Biochemist: The target is a Streptomyces peptidase inhibitor family I36 protein. Its site presents a strand edge with backbone groups to satisfy, amid aromatic and charged side chains. How does a 91-residue minibinder accommodate that mixture?

The target sequence is: MDCPDAYVCIYPEANFGGQPWVRRAVDGSVNDLPSMIRDRGSSIRNNSNRTARICEKRNYSGRWVCVTRSGGSIHDLRSYNLDDQTRSLKINRNDCG

The starting binder is: DPDKFGFSLQLGPNIKSGFEADIKEGEDEDEDSYSLDEFKNIVKEMLDDVEDYLKENGLSKSAAKSLLKDKKNMPKKELKIFEDEYKKKFQ

Folding the sequences together gives this model.
């Protein structure tokens, strides 16, 4: 399964490559990503109805990029200087605010 | 969040990027903080992203302001750095 419906998925390789770490959006934000994907994310897919903000530091601080709801994706986090700098994930219903 | 400051860029219909940090009341440093030099470098890189977006979309430098969303709760020193770098790039 690539990225299940209602999930946010962080991939260790660009263009949704490798085995993703997946998070059910209703389970909410992660203030310190687990070692499986910590500092290893390279692409992201948001198949949830929530917004997904990827942040370089713990507790949603530092540089961030956010994909709004309705199936957005980022093929390569290097475009936002966040490749291998994924440390927290903020999930909420705000428009990436 | 009233305890944080930041700014954001609208780089497409479904994608924003930005910066967010705690508002400092003292000089204590922790692993999640930044120096003013780090902030300046982050601003320079993000304004480069604005310039690249303008070029890719055939927009003039005067359109840069429309891509910069709210500068939220910016402390005085950080605001001056941001405005100085903005003037260098887009004026």
């Amino acid at each position: 399964m690539d990225c299940p419906d209602a999930y946010v998925c962080i991939y260790p390789e660009a263009n949704f490559g490798g085995q993703p770490w997946v998070r059910r959006a209703v389970d909410g934000s992660v203030n310190d990503l687990p070692s499986m994907i910590r500092d290893r994310g390279s692409s992201i897919r948001n198949n949830s109805n929530r917004t997904a903000r990827i942040c370089e530091k713990r507790n949603y601080s530092g540089r961030w990029v956010c994909v709004t709801r309705s199936g957005g994706s980022i093929h390569d986090l290097r475009s936002y200087n966040l490749d291998d700098q994924t440390r927290s994930l903020k999930i909420n219903r705000n428009d990436c605010g | 969040d009233p305890d944080k400051f930041g700014f954001s860029l609208q780089l497409g219909p479904n994608i924003k990027s930005g910066f967010e940090a705690d508002i400092k009341e003292g000089e204590d440093e922790d692993e999640d903080s930044y120096s003013l030099d780090e902030f300046k470098n982050i601003v320079k890189e993000m304004l480069d992203d604005v310039e690249d977006y303008l070029k890719e979309n055939g927009l003039s430098k005067s359109a840069a302001k429309s891509l910069l969303k709210d500068k939220k709760n910016m402390p005085k020193k950080e605001l001056k750095i941001f405005e100085d770098e903005y003037k260098k790039k887009f004026q």

Structural biologist: Every structure and binding outcome here comes from computation, not experiment. The binder's second strand pairs with the target's backbone at G62, W64 and C66, with its first strand, first helix and loops alongside. Mutations always name binder residues, and the starting design is the current lead.

Biochemist: Trial 1 combines N14M, G18F and I42Q. Loop residue N14 hydrogen-bonds to target T68, G18 pairs with target W64, and helix residue I42 rests on target R63. Would this variant lose grip?

Structural biologist: Yes, its predicted grip loosens greatly. No reliable pose emerges, so new contacts are unknown. A ring replacing glycine might crowd the paired strands, but any of the three could be responsible.

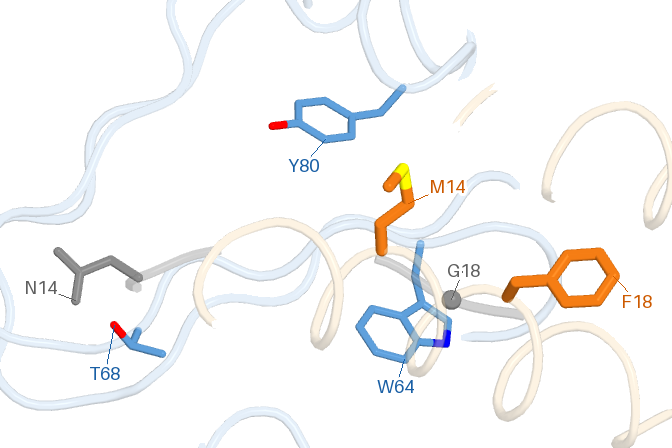
N14M and G18F overlaid on the earlier pose near target W64, T68 and Y80, with old side chains gray, new ones orange and target residues blue. Each close-up shows one of several predicted models, with close polar atoms joined by dashes; the text goes by what most predictions agree on, which may be fewer bonds.

Biochemist: Trial 2 changes only that T68 partner. Would N14Q compromise the binder's hold?

Structural biologist: Yes, probably severely, and the binder again cannot be placed with confidence. Glutamine keeps the amide but adds a methylene, suggesting that this loop needs asparagine's shorter reach or backbone preferences.

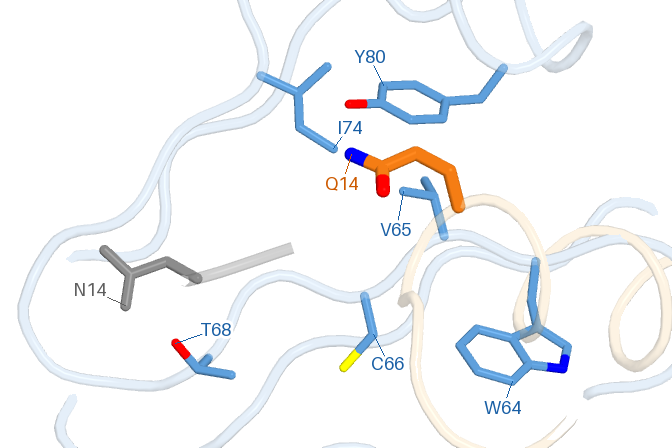
N14Q overlaid on the earlier pose near target C66, T68 and I74.

Biochemist: Trial 3 makes F19L, E31D and I42L. Strand residue F19 lies against target G62 and R63, loop residue E31 salt-bridges target R58, and I42 touches target R63. Is the binder likely to be stickier?

Structural biologist: No, likely far less sticky, with no dependable pose. Each mutation preserves charge or hydrophobicity, so shape presumably matters at one position or more.

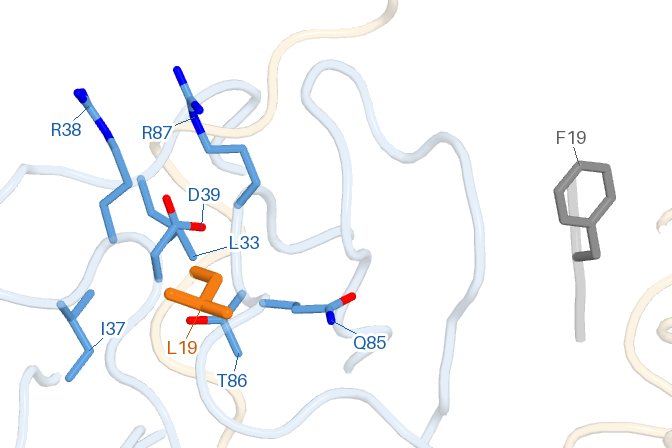
F19L overlaid on the earlier pose, with target L33, I37, R38 and R87.

Biochemist: Trial 4 is F19H alone, changing the ring against target G62 and R63. In which direction does it push binding?

Structural biologist: Sharply downward in the prediction, leaving the pose uncertain. Histidine is smaller and more polar, and may cover the flat surface at that glycine poorly.

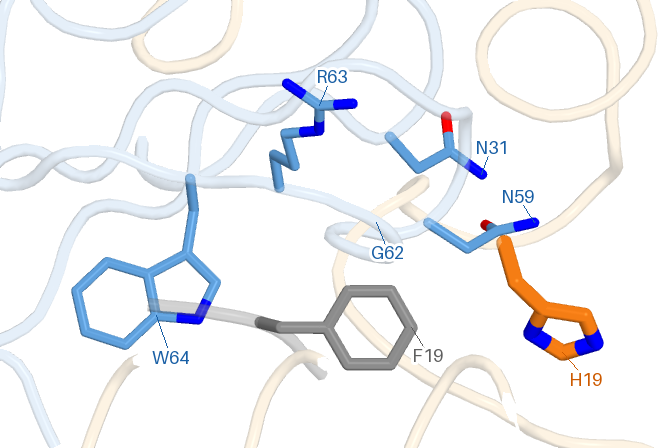
F19H overlaid on the earlier pose near target G62, R63 and W64.

Biochemist: Trial 5 is D49I, in the first helix, where aspartate has no steady target contact. Tell me whether it binds better or worse than the current lead.

Structural biologist: Better, as modelled, and it becomes the current lead. I49 packs against target Y80, whose ring probably favors a hydrocarbon neighbor over a carboxylate. Binder S17 trades contact with target V65 for a hydrogen bond to the W64 backbone, and binder N14 loses one bond to target T68.

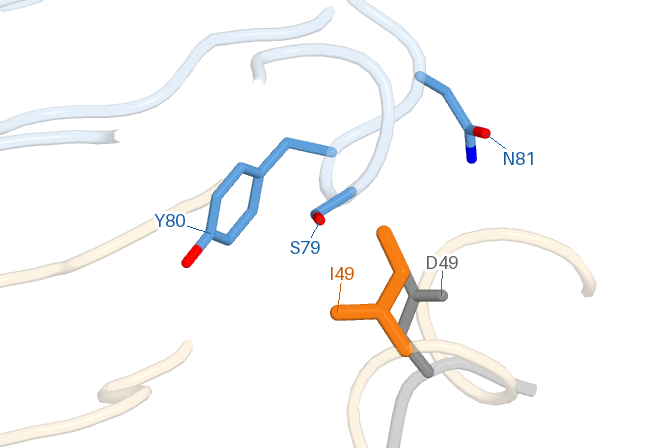
D49I beside target S79, Y80 and N81.

Biochemist: Trial 6 puts I15E, S17F and F19T into the second strand. The old residues contact target Y80, the W64 backbone, and G62 with R63, respectively. What happens to affinity?

Structural biologist: Predicted affinity falls steeply. E15 still meets target Y80 and F17 reaches target V65 and Y80, but T19 only grazes its patch. Losing that ring and placing charge against Y80 are both plausible costs.

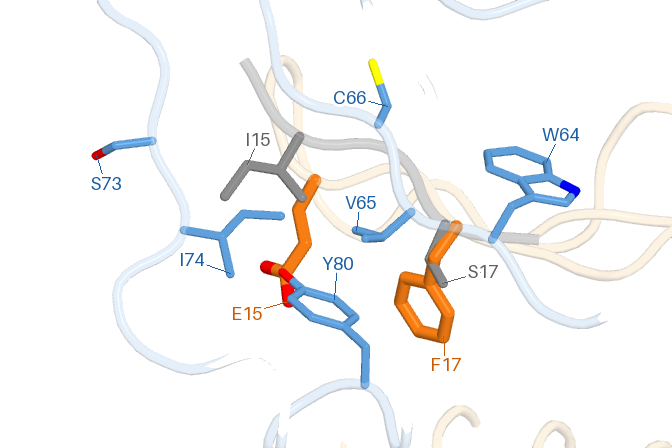
I15E and S17F near target W64, V65, I74 and Y80.

Biochemist: Trial 7 combines Y34F, I49D and Y86F. Loop residue Y34 hydrogen-bonds to target E56 and touches target K57 and G62; I49 meets target Y80; Y86, in the third helix, has no steady target partner. Would this variant lose grip?

Structural biologist: Yes, its computed grip loosens. F34 keeps the packing without the hydrogen bond, D49 hardly reaches Y80, and F86 stays uninvolved. Undoing the trial 5 mutation probably contributes, and losing the Y34 hydroxyl may too.

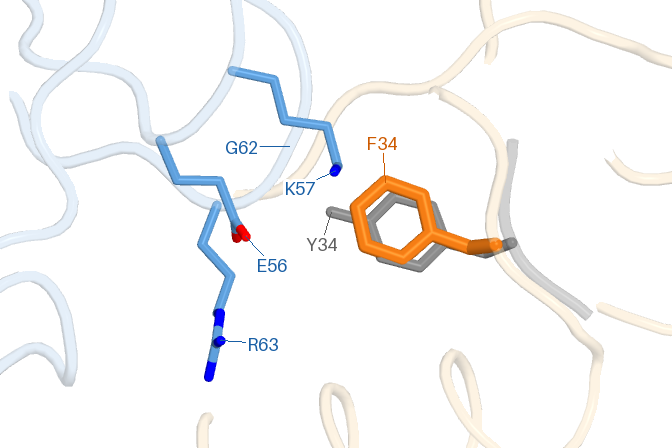
Y34F beside target E56, K57 and G62.

Biochemist: Trial 8 makes K4A, E45R and I49V. First-strand K4 hydrogen-bonds to target N59 and S61, helix residue E45 salt-bridges target R63, and I49 touches target Y80. Would these compromise the hold?

Structural biologist: Yes, a weaker hold is predicted. A4 loses both bonds, R45 puts positive charge beside R63, and the smaller V49 still touches Y80. Lost bonds and repulsion could each contribute.

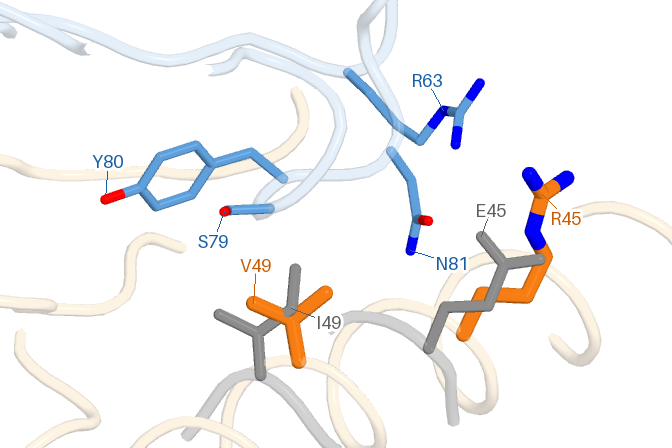
I49V and E45R near target R63, Y80 and N81.

Biochemist: Trial 9 is S17M, replacing the serine bonded to the backbone of target W64. Is that likely to make the binder stickier?

Structural biologist: No, predicted binding is about unchanged, so the current lead stays. M17 lies against target V65, while binder P13 and M46 gain contacts with target T68 and R63. These may just offset the lost bond.

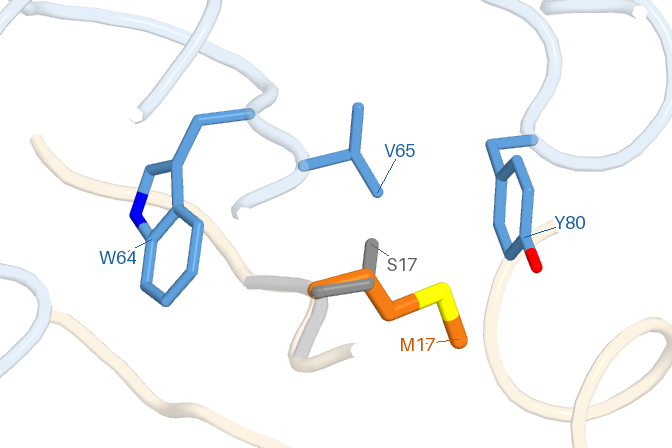
S17M near target W64, V65 and Y80.

Biochemist: Trial 10 combines K4R, K16M and S17I. K4 bonds to target N59 and S61; K16 lies on target W64 and C96 and pairs with C66; S17 bonds to target W64. Is binding better or worse?

Structural biologist: Better by prediction, and all three enter the current lead. R4 and M16 keep their predecessors' contacts, while I17 packs against target V65 and Y80. Binder I15 also reaches target I74, and P13 bonds to target T68. A more hydrophobic strand plausibly suits this surface, though no single mutation can take the credit.

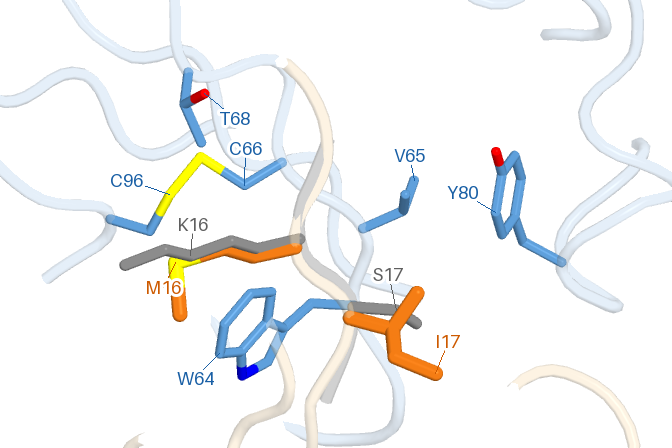
K16M and S17I near target W64, V65, Y80 and C96.

Biochemist: Trial 11 makes R4K, F19W and I42E. R4 bonds to target N59 and S61, F19 covers target G62 and R63, and I42 also touches R63. What happens to affinity?

Structural biologist: Computed affinity falls. K4 lacks the S61 bond and W19 keeps the same partners. E42 salt-bridges R63 but approaches the negative target E56. That repulsion, the lost bond or the bulkier ring might outweigh the new bridge.

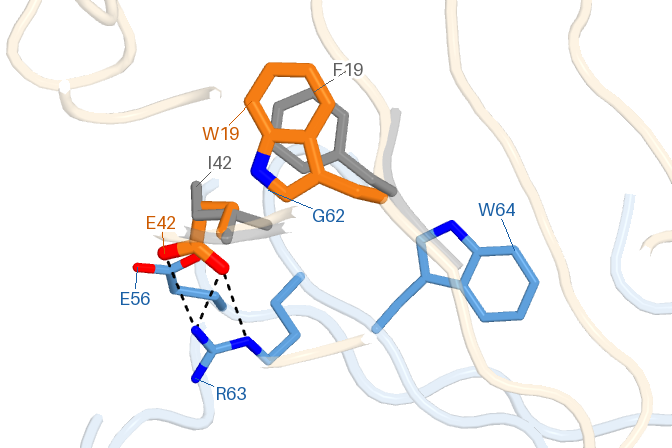
F19W and I42E near target E56, G62 and R63.

Biochemist: Trial 12 brings P13R, M16Y and E45D. Loop residue P13 bonds through its backbone to target T68, M16 rests on target W64 and C96, and E45 bridges to target R63. Would this variant lose grip?

Structural biologist: No, its modelled grip stays about the same, and the current lead stands. Y16 additionally reaches target T68 and G97, and D45 keeps the bridge. R13 only brushes T68 and binder N14 loses a bond there, so gains and losses may cancel.

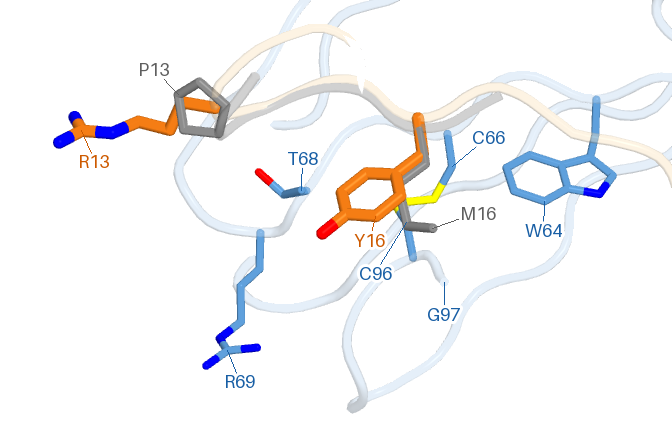
M16Y and P13R near target W64, T68, C96 and G97.

Biochemist: Trial 13 is L11I, at a loop leucine that now just skims target Y80. Would it compromise the hold?

Structural biologist: Unlikely; the predicted hold is similar, and the mutation is not kept. I11 sits more fully against Y80, but binder P13 loses its bond to target T68, perhaps an even trade.

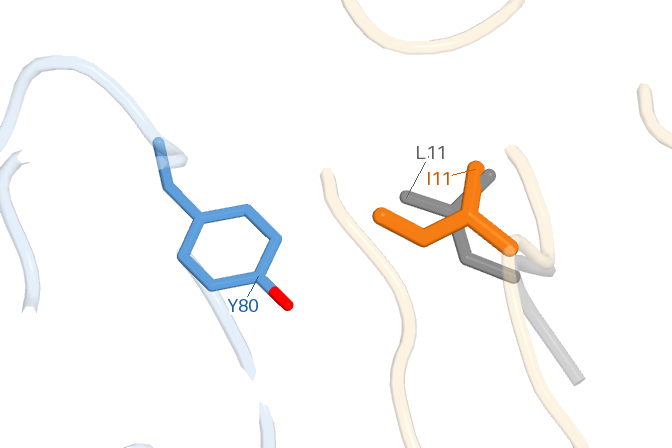
L11I beside target Y80.

Biochemist: Trial 14 combines P13L, I42R and E45W. P13 bonds to target T68, while I42 and E45 both engage target R63. Is the binder likely to be stickier?

Structural biologist: No, it is expected to match the current lead, which stays. L13 keeps the backbone bond. R42 salt-bridges target E56 but sits near the positive target K57 and R63. W45 lies against R63 and bonds to the backbone of target Y80, while binder F19 loses its R63 contact. The new interactions seem only to repay their costs.

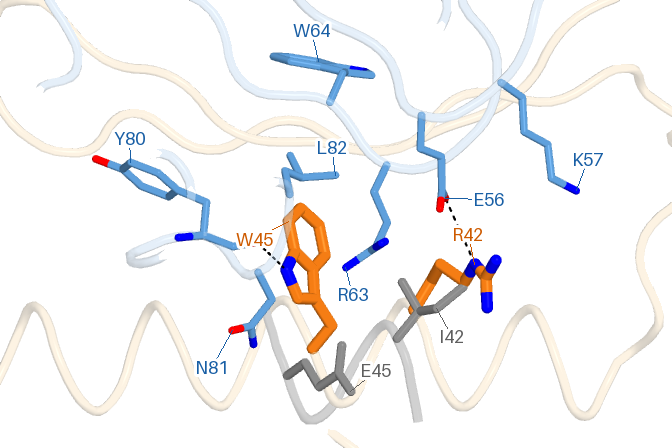
E45W and I42R near target E56, K57, R63 and Y80.

Biochemist: Trial 15 makes S8W, I17S and E45S. First-strand S8 touches target W64, I17 meets target V65 and Y80, and E45 bridges to target R63. Which way does binding move?

Structural biologist: Downward, in the model. W8 still touches W64, S17 returns to bonding the target backbone, and S45 loses the bridge. Binder P13 and I15 lose contacts with target T68 and I74. Reduced hydrophobic packing may contribute, but the mutations are not separated here.

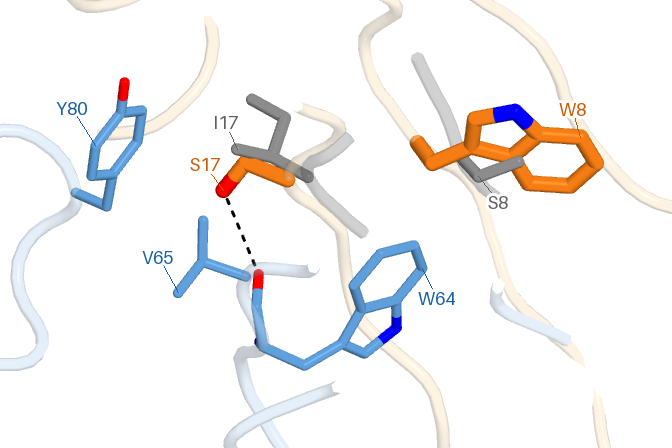
I17S and S8W near target W64, V65 and Y80.

Biochemist: Trial 16 is F19Y, adding a hydroxyl to the ring on target G62 and R63. Does it bind better or worse than the current lead?

Structural biologist: Neither; predicted binding looks about equal, so F19 stays. Y19 covers the same residues, and binder D32 gains a backbone bond to target K57. The shared six-membered ring is probably what fits.

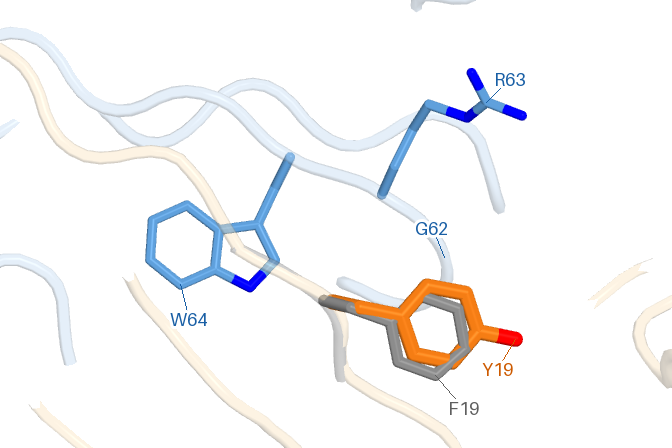
F19Y against target G62, R63 and W64.

Biochemist: Trial 17 is E45S alone, replacing the salt-bridge partner of target R63. What happens to affinity?

Structural biologist: Computed affinity holds steady, and the current lead is retained. S45 scarcely reaches target R63 and N81, so the bridge appears dispensable, perhaps because water competes for those charges. That points to S8W or I17S in trial 15.

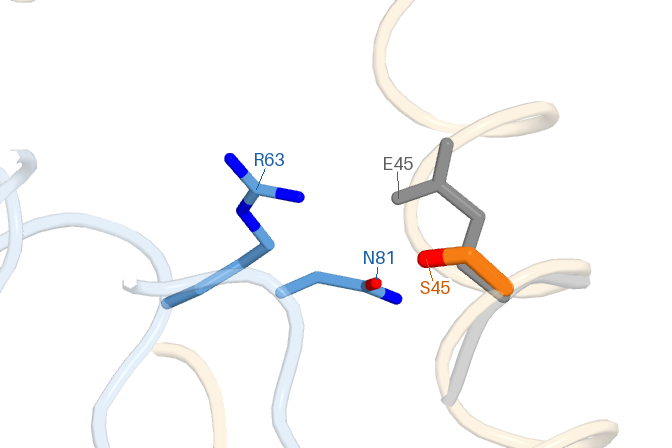
E45S near target R63 and N81.

Biochemist: Trial 18 combines D3N, I17M and A21S. Loop residue D3 and strand residue A21 lack steady target contacts, while I17 touches target V65 and Y80. Would this variant lose grip?

Structural biologist: No, its expected grip is about the same. M17 keeps V65 but not Y80, and N3 and S21 gain no steady partners. Contact between position 17 and Y80 therefore seems optional.

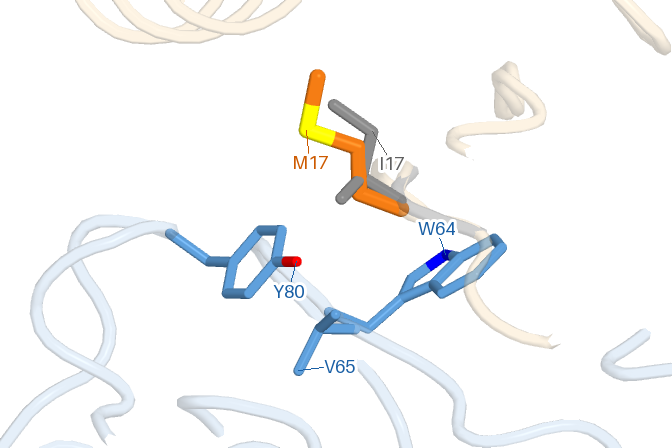
I17M near target W64, V65 and Y80.

Biochemist: Which design ranks highest overall?

Structural biologist: The trial 10 design, carrying K4R, K16M, S17I and D49I. It has a confidently modelled interface and is predicted to bind far better than the start.

Its sequence is: DPDRFGFSLQLGPNIMIGFEADIKEGEDEDEDSYSLDEFKNIVKEMLDIVEDYLKENGLSKSAAKSLLKDKKNMPKKELKIFEDEYKKKFQ

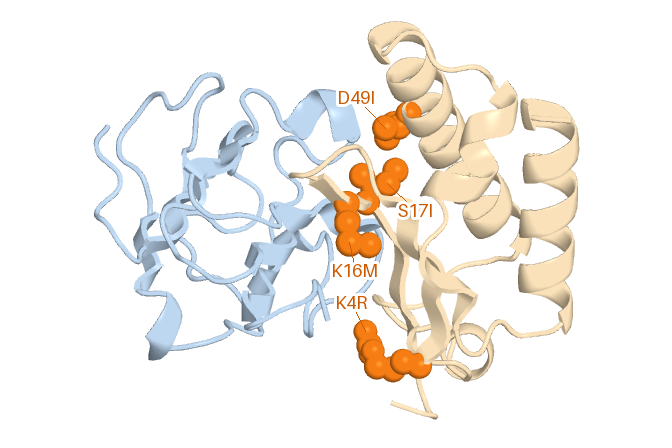
The final complex, with the target pale blue, the binder pale orange and side chains differing from the start as orange spheres.

Biochemist: What does this target want from a binder?

Structural biologist: The predictions favor a strand pairing binder positions 16, 18 and 20 with target C66, W64 and G62. Single mutations give the clearest preferences: asparagine at 14 beside target T68, phenylalanine or tyrosine at 19 over target G62 and R63, and isoleucine rather than aspartate at 49 against target Y80.

More tentatively, they favor hydrophobic side chains at 15 through 17, glycine at 18 and a hydrogen-bond donor at 4, while position 45 can do without its salt bridge. They argue against glutamine at 14 and histidine at 19 and, from combined mutations only, against negative charge at 15 or 42 and positive charge at 45.